# Designing an antibody against adenosylmethionine decarboxylase

The target was adenosylmethionine decarboxylase from Bacteroidota, an enzyme of polyamine synthesis.

Target sequence: MQVISFTSALNPAPQSKVSFTEITRKGLHILSNFESDSADLLKQFESFKEFVDEQVAKLQLCKVGEAYHNFEGGGYTAVVCLAESHLSIHTWPDINYATFDVYLSNHSKDNSPKAEALYSAVLRYFNARVLYENLVDR

The site spanned several strands, their adjoining loops and part of a helix, mixing aromatic side chains with acidic ones. The binder was an antibody Fv.

Starting design: VH: QVQLVQSGAEVKKPGSSVKVSCKASGYTSTLFAEHWVRQAPGQGLEWIGVIIPRLGINAYNQKFKGRATITADKSTSTAYMELSSLRSEDTAVYYCARYDIGFFGGQSFTTVWGQGTLVTVSS VL: QIQLTQSPSSLSASVGDRVTITCSASSSVNGFYWYQQKPGKAPKAWIYKDSLLASGVPSRFSGSGSGTDYTLTISSLQPEDFATYYCQQEHNKLYTFGGGTKVEIK

Modelled complex:
């Protein structure tokens, strides 16, 4: 399967005299699908929310909004809006599975180490086994 | 309309193997669990194993480990259960059942069962 | 391996009766399910994720329980409810059925 590059789609006629690199400095987007035997942590979001709030504070990130929802019968979805961009998670406790992503903008400073740290902390929180992982500069 | 259609009844000798097929039609989901369950005459349901093809996961009832193999062919939308070293006590109706794992949050609201395949093991 | 003890193995009841079927697991389970089966037919999913009714299941059915002890209740038995009911547990992708409860006409 060929991966279509978005670089070609990102070359429209420029509307600014600022260099492409300065205004489009790529952030790090981490995409992950993983397993976890920690079914309790996959069933309800409340512990995860506390964990995320702690990590966001520890990493000196700024939360500006969030949505968390528990599904009847277990499992949850969440999006956390950060001044630097976002993270999201979706869980399937009945198959011990989750999808997670975090994207942090590098416009004003290099936030890639924070994205990696947050991701590593999430994997430890779930004691996760990674099934799919992609680190994308976008 | 989602349907699971299984292969036809089989008569087998002890020591041989059987491979039962389960073809899905009208089905487009790629995240599902497919279970195999059997029922001996006059008996209850017995779980054999599961495959989750998208995730590359199989799990088996310990009773059948080493004898049962569950596989899937995505290109034909067909799953298979092979049971080897057959004995007379393996005579049963074998069912496939598919659970949609669902989109958001792992919700599965619908299961579909195949019609069952009678496997008779006799000398 | 988690064992399920389903009780009773059979019962006789009349239309309109309240019926309760119990299922006990040897240790805590991650998920819990109920199936209905009529003679000569494949089982049907009836209750999933402990208490959620499968599509098309009448509201007279309910499931409850947590940890190791689970129940299926039919509040007012109807003629179409005479069947065998099976419980099933899931833990770490391993599944086990209970022995079944045959609900018969009195």
């Amino acid at each position: 399967m060929q991966v279509i590059s978005f670089t070609s789609a990102l070359n429209p006629a420029p509307q600014s005299k600022v260099s492409f690199t300065e205004i489009t400095r790529k952030g790090l987007h981490i995409l992950s699908n993983f397993e976890s035997d920690s079914a309790d942590l996959l069933k309800q979001f409340e512990s995860f929310k506390e964990f995320v709030d702690e990590q966001v504070a520890k990493l000196q990130l700024c939360k500006v909004g969030e949505a968390y929802h528990n599904f009847e019968g277990g499992g949850y979805t969440a999006v956390v809006c950060l001044a630097e961009s976002h993270l999201s998670i979706h869980t399937w406790p009945d198959i011990n599975y989750a999808t997670f992503d975090v994207y942090l903008s590098n416009h004003s400073k290099d936030n890639s180490p924070k994205a990696e740290a947050l991701y590593s902390a999430v994997l430890r929180y779930f004691n996760a086994r990674v099934l799919y992982e992609n680190l994308v500069d976008r | 309309q989602v349907q699971l259609v299984q292969s036809g009844a089989e008569v087998k000798k002890p020591g041989s193997s059987v491979k039962v097929s389960c073809k899905a039609s009208g089905y487009t989901s790629t995240l599902f669990a497919e279970h195999w369950v059997r029922q001996a005459p006059g008996q209850g349901l017995e779980w054999i194993g599961v495959i989750i093809p998208r995730l590359g996961i199989n799990a088996y009832n310990q009773k059948f480990k080493g004898r049962a193999t569950i596989t899937a062919d995505k290109s034909t939308s067909t799953a298979y259960m092979e049971l080897s070293s057959l004995r007379s006590e393996d005579t049963a109706v074998y069912y496939c059942a598919r659970y949609d794992i669902g989109f958001f949050g792992g919700q599965s609201f619908t299961t579909v069962w195949g019609q069952g395949t009678l496997v008779t093991v006799s000398s | 391996q988690i064992q399920l003890t389903q009780s009773p193995s059979s019962l006789s009841a009349s239309v309109g009766d309240r019926v309760t079927i119990t299922c006990s697991a040897s240790s805590s389970v991650n998920g819990f399910y109920w199936y209905q089966q009529k003679p000569g037919k494949a089982p049907k999913a009836w209750i999933y994720k402990d208490s959620l009714l499968a599509s098309g299941v009448p509201s007279r059915f309910s499931g409850s329980g947590s940890g190791t002890d689970y129940t299926l209740t039919i509040s007012s038995l109807q003629p179409e409810d005479f069947a065998t009911y099976y419980c099933q547990q899931e833990h770490n992708k391993l599944y086990t059925f209970g022995g079944g409860t045959k609900v018969e006409i009195k």

Numbering is sequential along each chain. Antibody residues are marked VH or VL, and unmarked residues are the target's. At the start, VH lay against the hydrophobic F71, W92, I95 and Y97, while VL met a more polar surface that included E35, K43 and E72. All structures and changes in binding came from computation, not measurement.

## VH R54L, VH G105P and VL N30D

VH R54 had no stable target contact, and VH G105 grazed the surface around F71 and W92. VL N30 rested on A39 and hydrogen-bonded to K43 and the P93 backbone.

The mutant showed a predicted loss against the starting design, which remained the current lead. No reliable pose emerged, so contacts could not explain the loss.

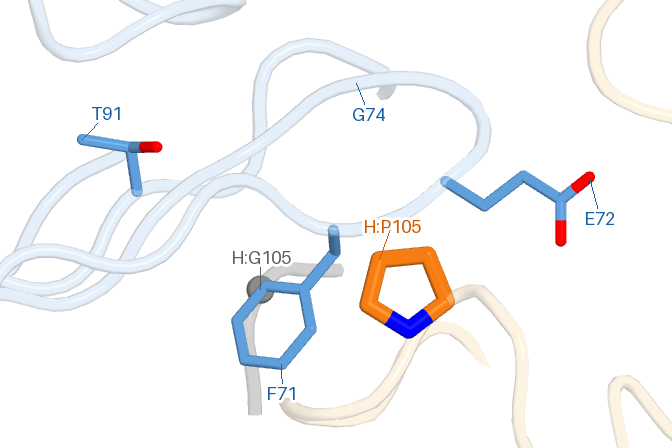
VH G105P laid onto the starting pose, with the old side chain gray, the new one orange, and target residues F71, E72, G74 and T91 blue. Each close-up shows one of several predicted models, with close polar atoms joined by dashes; the description keeps to bonds found in a majority of the models.

## VH I101L, VH F103L and VL L52K

In CDR-H3, VH I101 packed against W92 and I95, and VH F103 brushed W92. VL L52, in CDR-L2, lay against E72.

The predicted effect was negative. A lysine might have paired with E72, but the modelled complex was too uncertain to show what any of the new residues did.

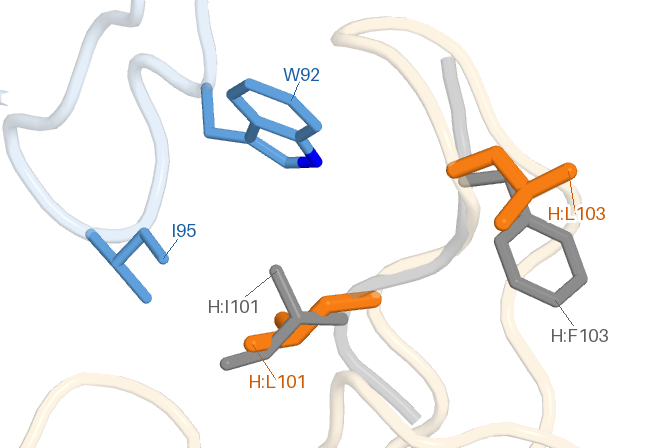
VH I101L and VH F103L beside W92 and I95.

## VH L55G, VL N30Y and VL L52H

This mutant removed the CDR-H2 side chain that touched Y97. It also put rings in place of VL N30, beside A39 and K43, and VL L52, beside E72.

It was far inferior by the score and could not be placed with confidence. Lost packing or crowding may have contributed, but neither could be confirmed.

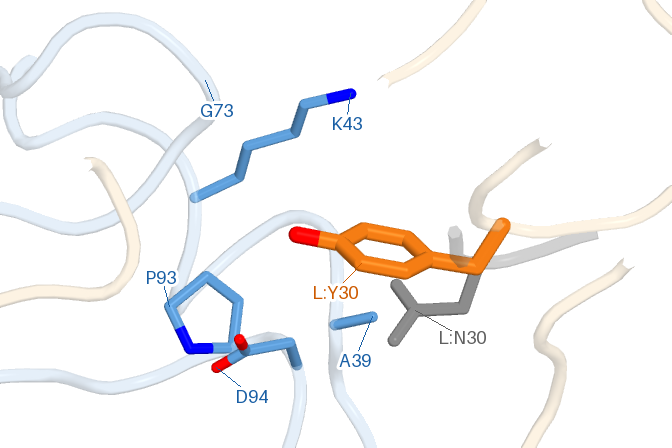
VL N30Y with A39, K43, G73, P93 and D94.

## VH F103R, VL G31F and VL K93R

VH F103 only skimmed W92, and VL G31 in CDR-L1 had no lasting partner. VL K93 in CDR-L3 formed a salt bridge with E35, close to the like charge of R129.

Together the mutations brought a large predicted gain, and this mutant became the current lead. VH R103 packed against W92 and made a backbone hydrogen bond to it. VL F31 reached K43, G73, P93 and D94, and VL K49 now touched D94 too. VL R93, still near R129, kept the salt bridge and added hydrogen bonds to the I95 and N96 backbones. A ring filling empty space and arginine's extra hydrogen-bond donors were plausible causes, although no mutation was tested alone.

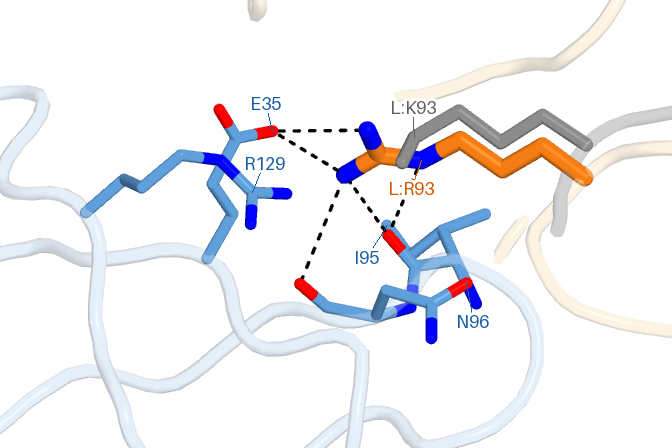
VL K93R with E35, I95, N96 and R129.

## VH L55V

VH L55, which leaned on Y97, was shortened to valine.

Predicted binding was essentially unchanged, and the current lead kept leucine. Valine still reached Y97, suggesting that either aliphatic side chain could serve.

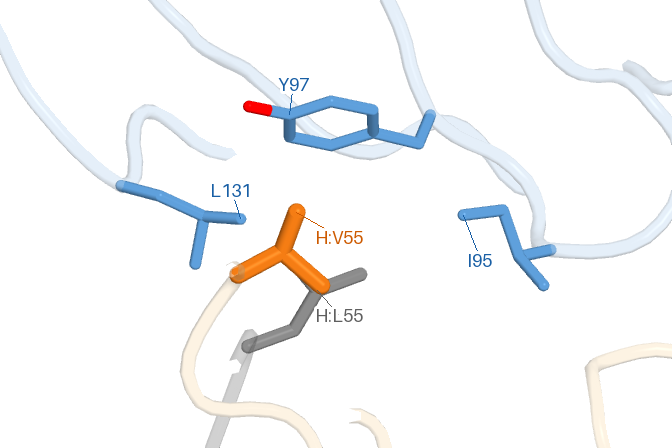
VH L55V near I95, Y97 and L131.

## VH G105P

The proline mutation was now made alone, at a CDR-H3 glycine that only grazed F71 in the current lead.

This mutant was superior by the score and was carried forward. Proline packed against F71, G75, H90, T91 and W92. Nearby, VH Y99 gained a hydrogen bond to D94, and VH I101 gained contact with W92. The compact ring probably fitted among the aromatic side chains while stiffening the loop. Its earlier appearance in a losing mutant showed how accompanying mutations, or a different background, can hide a useful change.

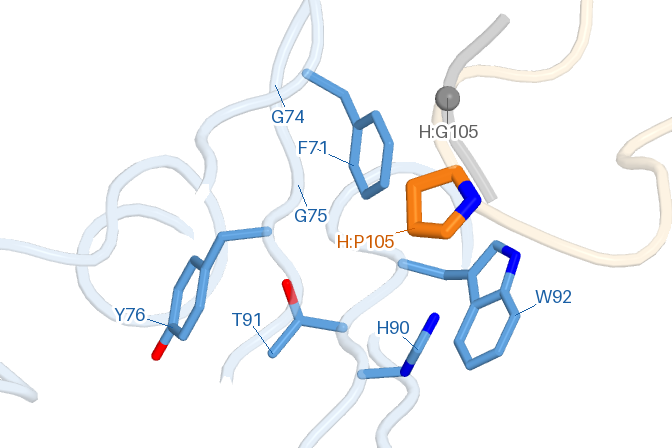
VH G105P with F71, G75, H90, T91, W92 and their neighbours.

## VH R103V, VH F104S and VL K49L

By now VH R103 touched W92 only lightly, while VH F104 lay on F71. VL K49, in CDR-L2, packed against G73 and D94 and formed a salt bridge with the latter.

A large predicted loss followed. VH V103 still brushed W92 and VH S104 still met F71, but VL L49 retained only G73. Losing the charge pair with D94 was a likely cause, though removal of the aromatic ring could also have mattered.

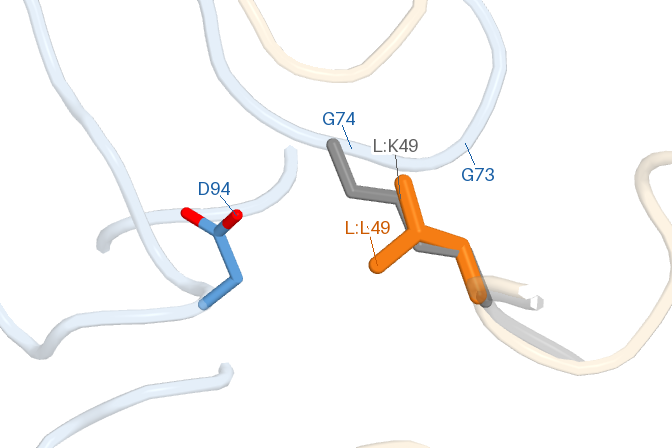
VL K49L beside G73, G74 and D94.

## VL N30I

VL N30 in CDR-L1 touched A39 and made a backbone hydrogen bond to K43. Isoleucine replaced its amide with a branched hydrocarbon.

The predicted effect was strongly negative. Both contacts survived and one with D40 appeared, while VH P105 lost G75, so the contacts gave little explanation for so large a change. The position may have disfavored a hydrophobic, beta-branched residue among charged neighbours.

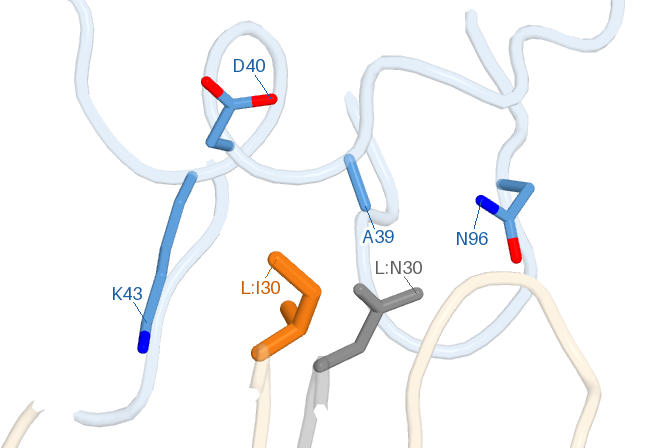
VL N30I with A39, D40, K43 and N96.

## VH F104D, VL N30D and VL N92G

VH F104 covered F71, and VL N30 met A39 and K43. In CDR-L3, VL N92 touched D37 and hydrogen-bonded to N96.

This combination was inferior to the current lead by the score. VL D30 preserved its contacts, but VH D104 had no steady partner and VL G92 merely skimmed N96. VH P105 also lost part of its packing. These losses apparently outweighed new contacts from VH R103.

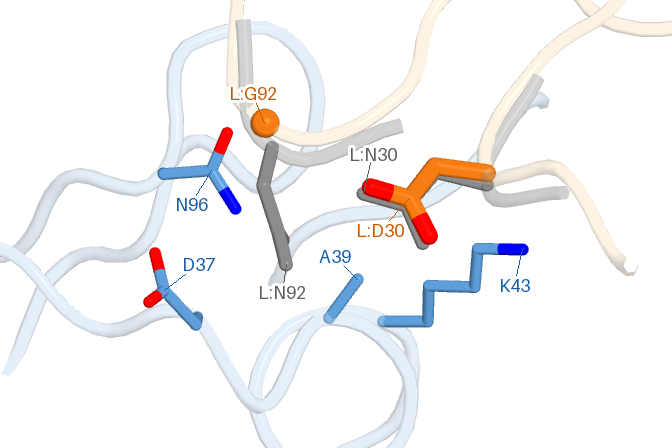
VL N30D and VL N92G with D37, A39, K43 and N96.

## VH F104V, VL F31V and VL E90Y

Valine replaced both VH F104, on F71, and VL F31, on K43, P93 and D94. Tyrosine replaced VL E90, a CDR-L3 residue at the fringe of D94 and N96.

The result was a predicted loss. VL Y90 packed along D94, I95 and N96 and hydrogen-bonded to N96. However, VH V104 left F71, VL V31 held only D94, and the salt bridge from VL K49 disappeared. The valines were perhaps too small to stand in for the rings.

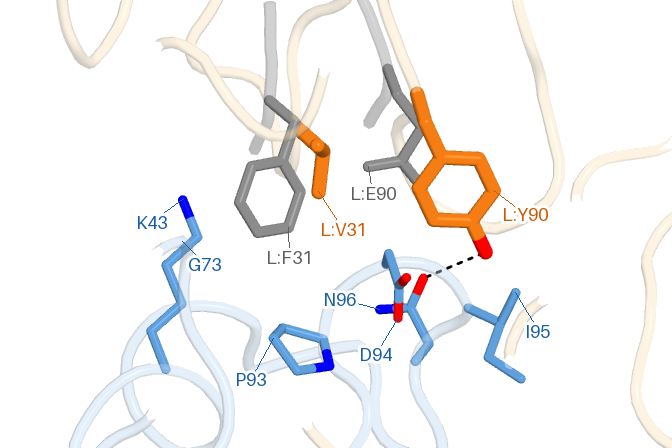
VL E90Y and VL F31V with K43, G73 and P93 through N96.

## VH G102W, VH G106W and VL K49H

Two CDR-H3 glycines, VH G102 grazing W92 and VH G106 grazing F71, became tryptophans. Histidine replaced VL K49, the salt-bridge partner of D94.

The predicted effect was negative. Neither tryptophan gained appreciable contact. VL H49 hydrogen-bonded to D94 and the G73 backbone, but the salt bridge was gone, as was the bond from VH Y99 to D94. A mostly neutral histidine may have suited D94 less well, and the bulky rings may have strained the loop.

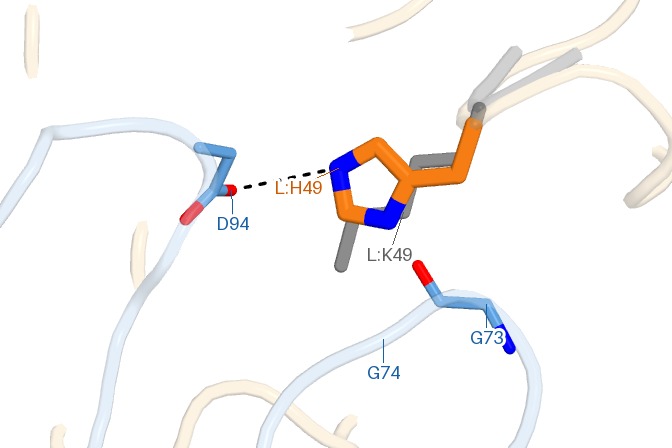
VL K49H beside G73, G74 and D94.

## VH L31Y, VH P105F and VL R93Y

VH L31 in CDR-H1 touched W92 and I95, and VH P105 sat among F71, H90 and W92. VL R93 paired with E35 and bonded to the I95 and N96 backbones.

Making all three aromatic produced a large predicted loss, with no dependable pose. Phenylalanine might have overfilled the proline's space, and tyrosine lacked the charge to pair with E35, but both explanations remained conjecture.

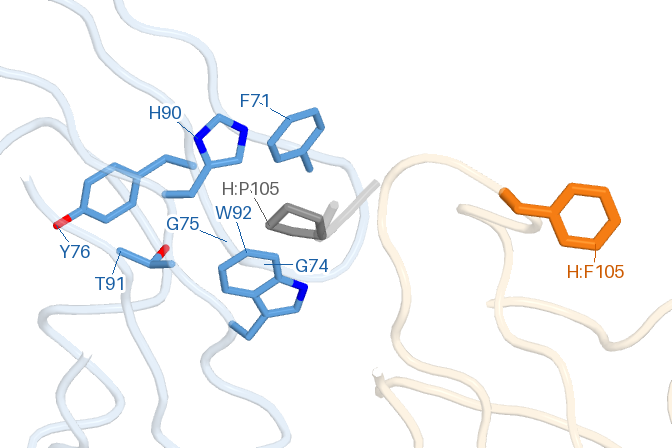
VH P105F laid onto the current lead's pose, with F71, H90, T91, W92 and nearby residues.

## VL N30D

Aspartate was tried alone at VL N30, next to A39 and K43.

The predicted effect was neutral, and asparagine stayed. Aspartate kept the same packing and backbone hydrogen bond. Set beside the isoleucine result, this suggested that a small polar side chain mattered more here than charge.

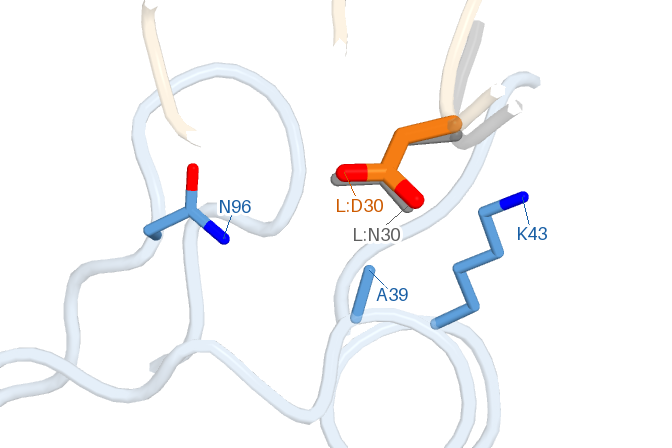
VL N30D with A39, K43 and N96.

## VL Y95F

This mutation removed the hydroxyl from VL Y95, a CDR-L3 residue in marginal contact with D94.

The mutant was about level with the current lead by the score and was not adopted. Phenylalanine made no stable target contact, implying that the hydroxyl had contributed little.

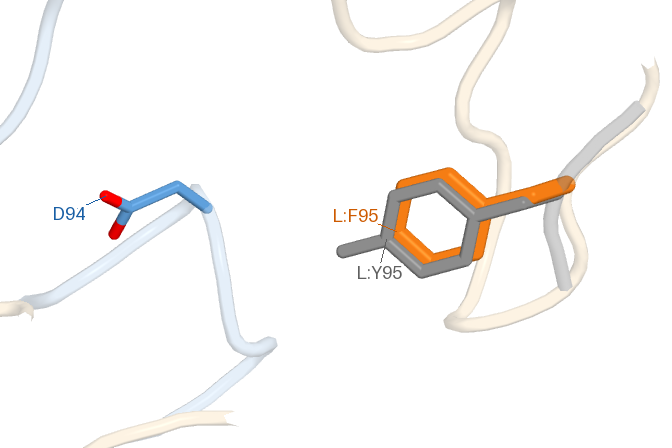
VL Y95F and target residue D94.

## VH L31F, VH I101L and VL E90K

VH L31 and VH I101 both packed against W92 and I95. VL E90 only brushed D94 and N96.

A predicted gain made this mutant the current lead. VH F31 kept both contacts and extended to Y97, while VH L101 retained only I95. VL K90 packed against D94 and hydrogen-bonded to N96 and the P93 backbone. Reversing a negative charge beside D94 and broadening the aromatic packing could each have helped, but their shares were not separated.

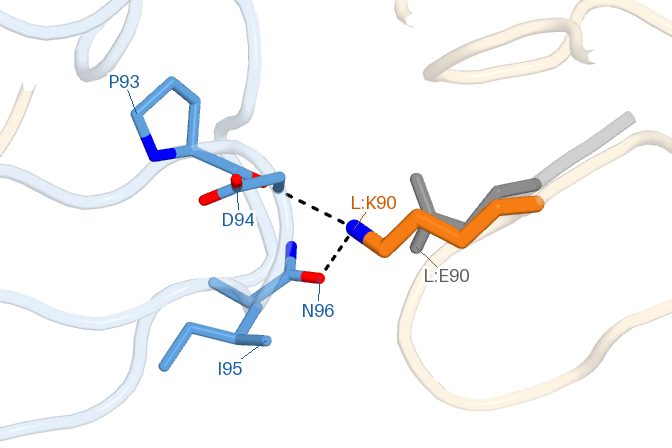
VL E90K with P93, D94, I95 and N96.

## The resulting design and what the target favored

The best design carried VH L31F, I101L, F103R and G105P, together with VL G31F, E90K and K93R. It was far superior to the start by the score, and its interface was predicted with confidence.

Final design: VH: QVQLVQSGAEVKKPGSSVKVSCKASGYTSTFFAEHWVRQAPGQGLEWIGVIIPRLGINAYNQKFKGRATITADKSTSTAYMELSSLRSEDTAVYYCARYDLGRFPGQSFTTVWGQGTLVTVSS VL: QIQLTQSPSSLSASVGDRVTITCSASSSVNFFYWYQQKPGKAPKAWIYKDSLLASGVPSRFSGSGSGTDYTLTISSLQPEDFATYYCQQKHNRLYTFGGGTKVEIK

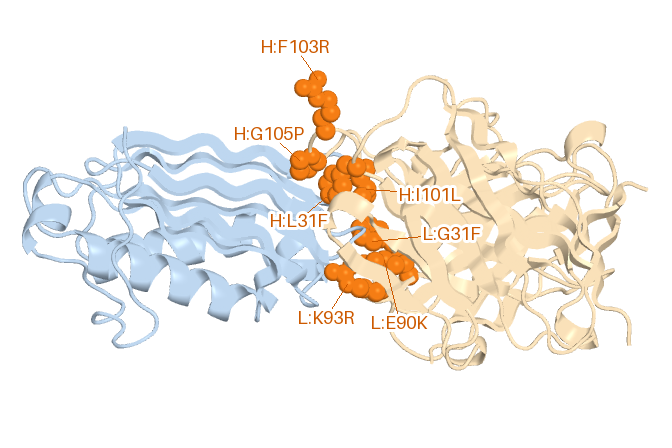
The whole final complex, with the target pale blue, the antibody pale orange and the side chains that differ from the start as orange spheres.

The predictions favored hydrophobic VH side chains over the target's aromatic patch. The clearest case, supported by a single mutation, was compact VH P105 against F71, H90, T91 and W92. Aromatic VH F31 and aliphatic VH I52, VH L55 and VH L101 covered the area around I95 and Y97.

On the polar side, they favored positive charges and hydrogen-bond donors: VL R93 at E35, and VL K49 and VL K90 around D94, which also accepted bonds from VH Y99 and VH S108. An aromatic ring at VL 31 and a small polar residue at VL 30 completed the preferred surface.

The predictions argued most directly against isoleucine at VL 30. Less certainly, because those mutations came in groups, they discouraged removing the positive charge at VL 49 or VL 93, shrinking VL F31 or VH F104, and putting large rings at the small residues of CDR-H3.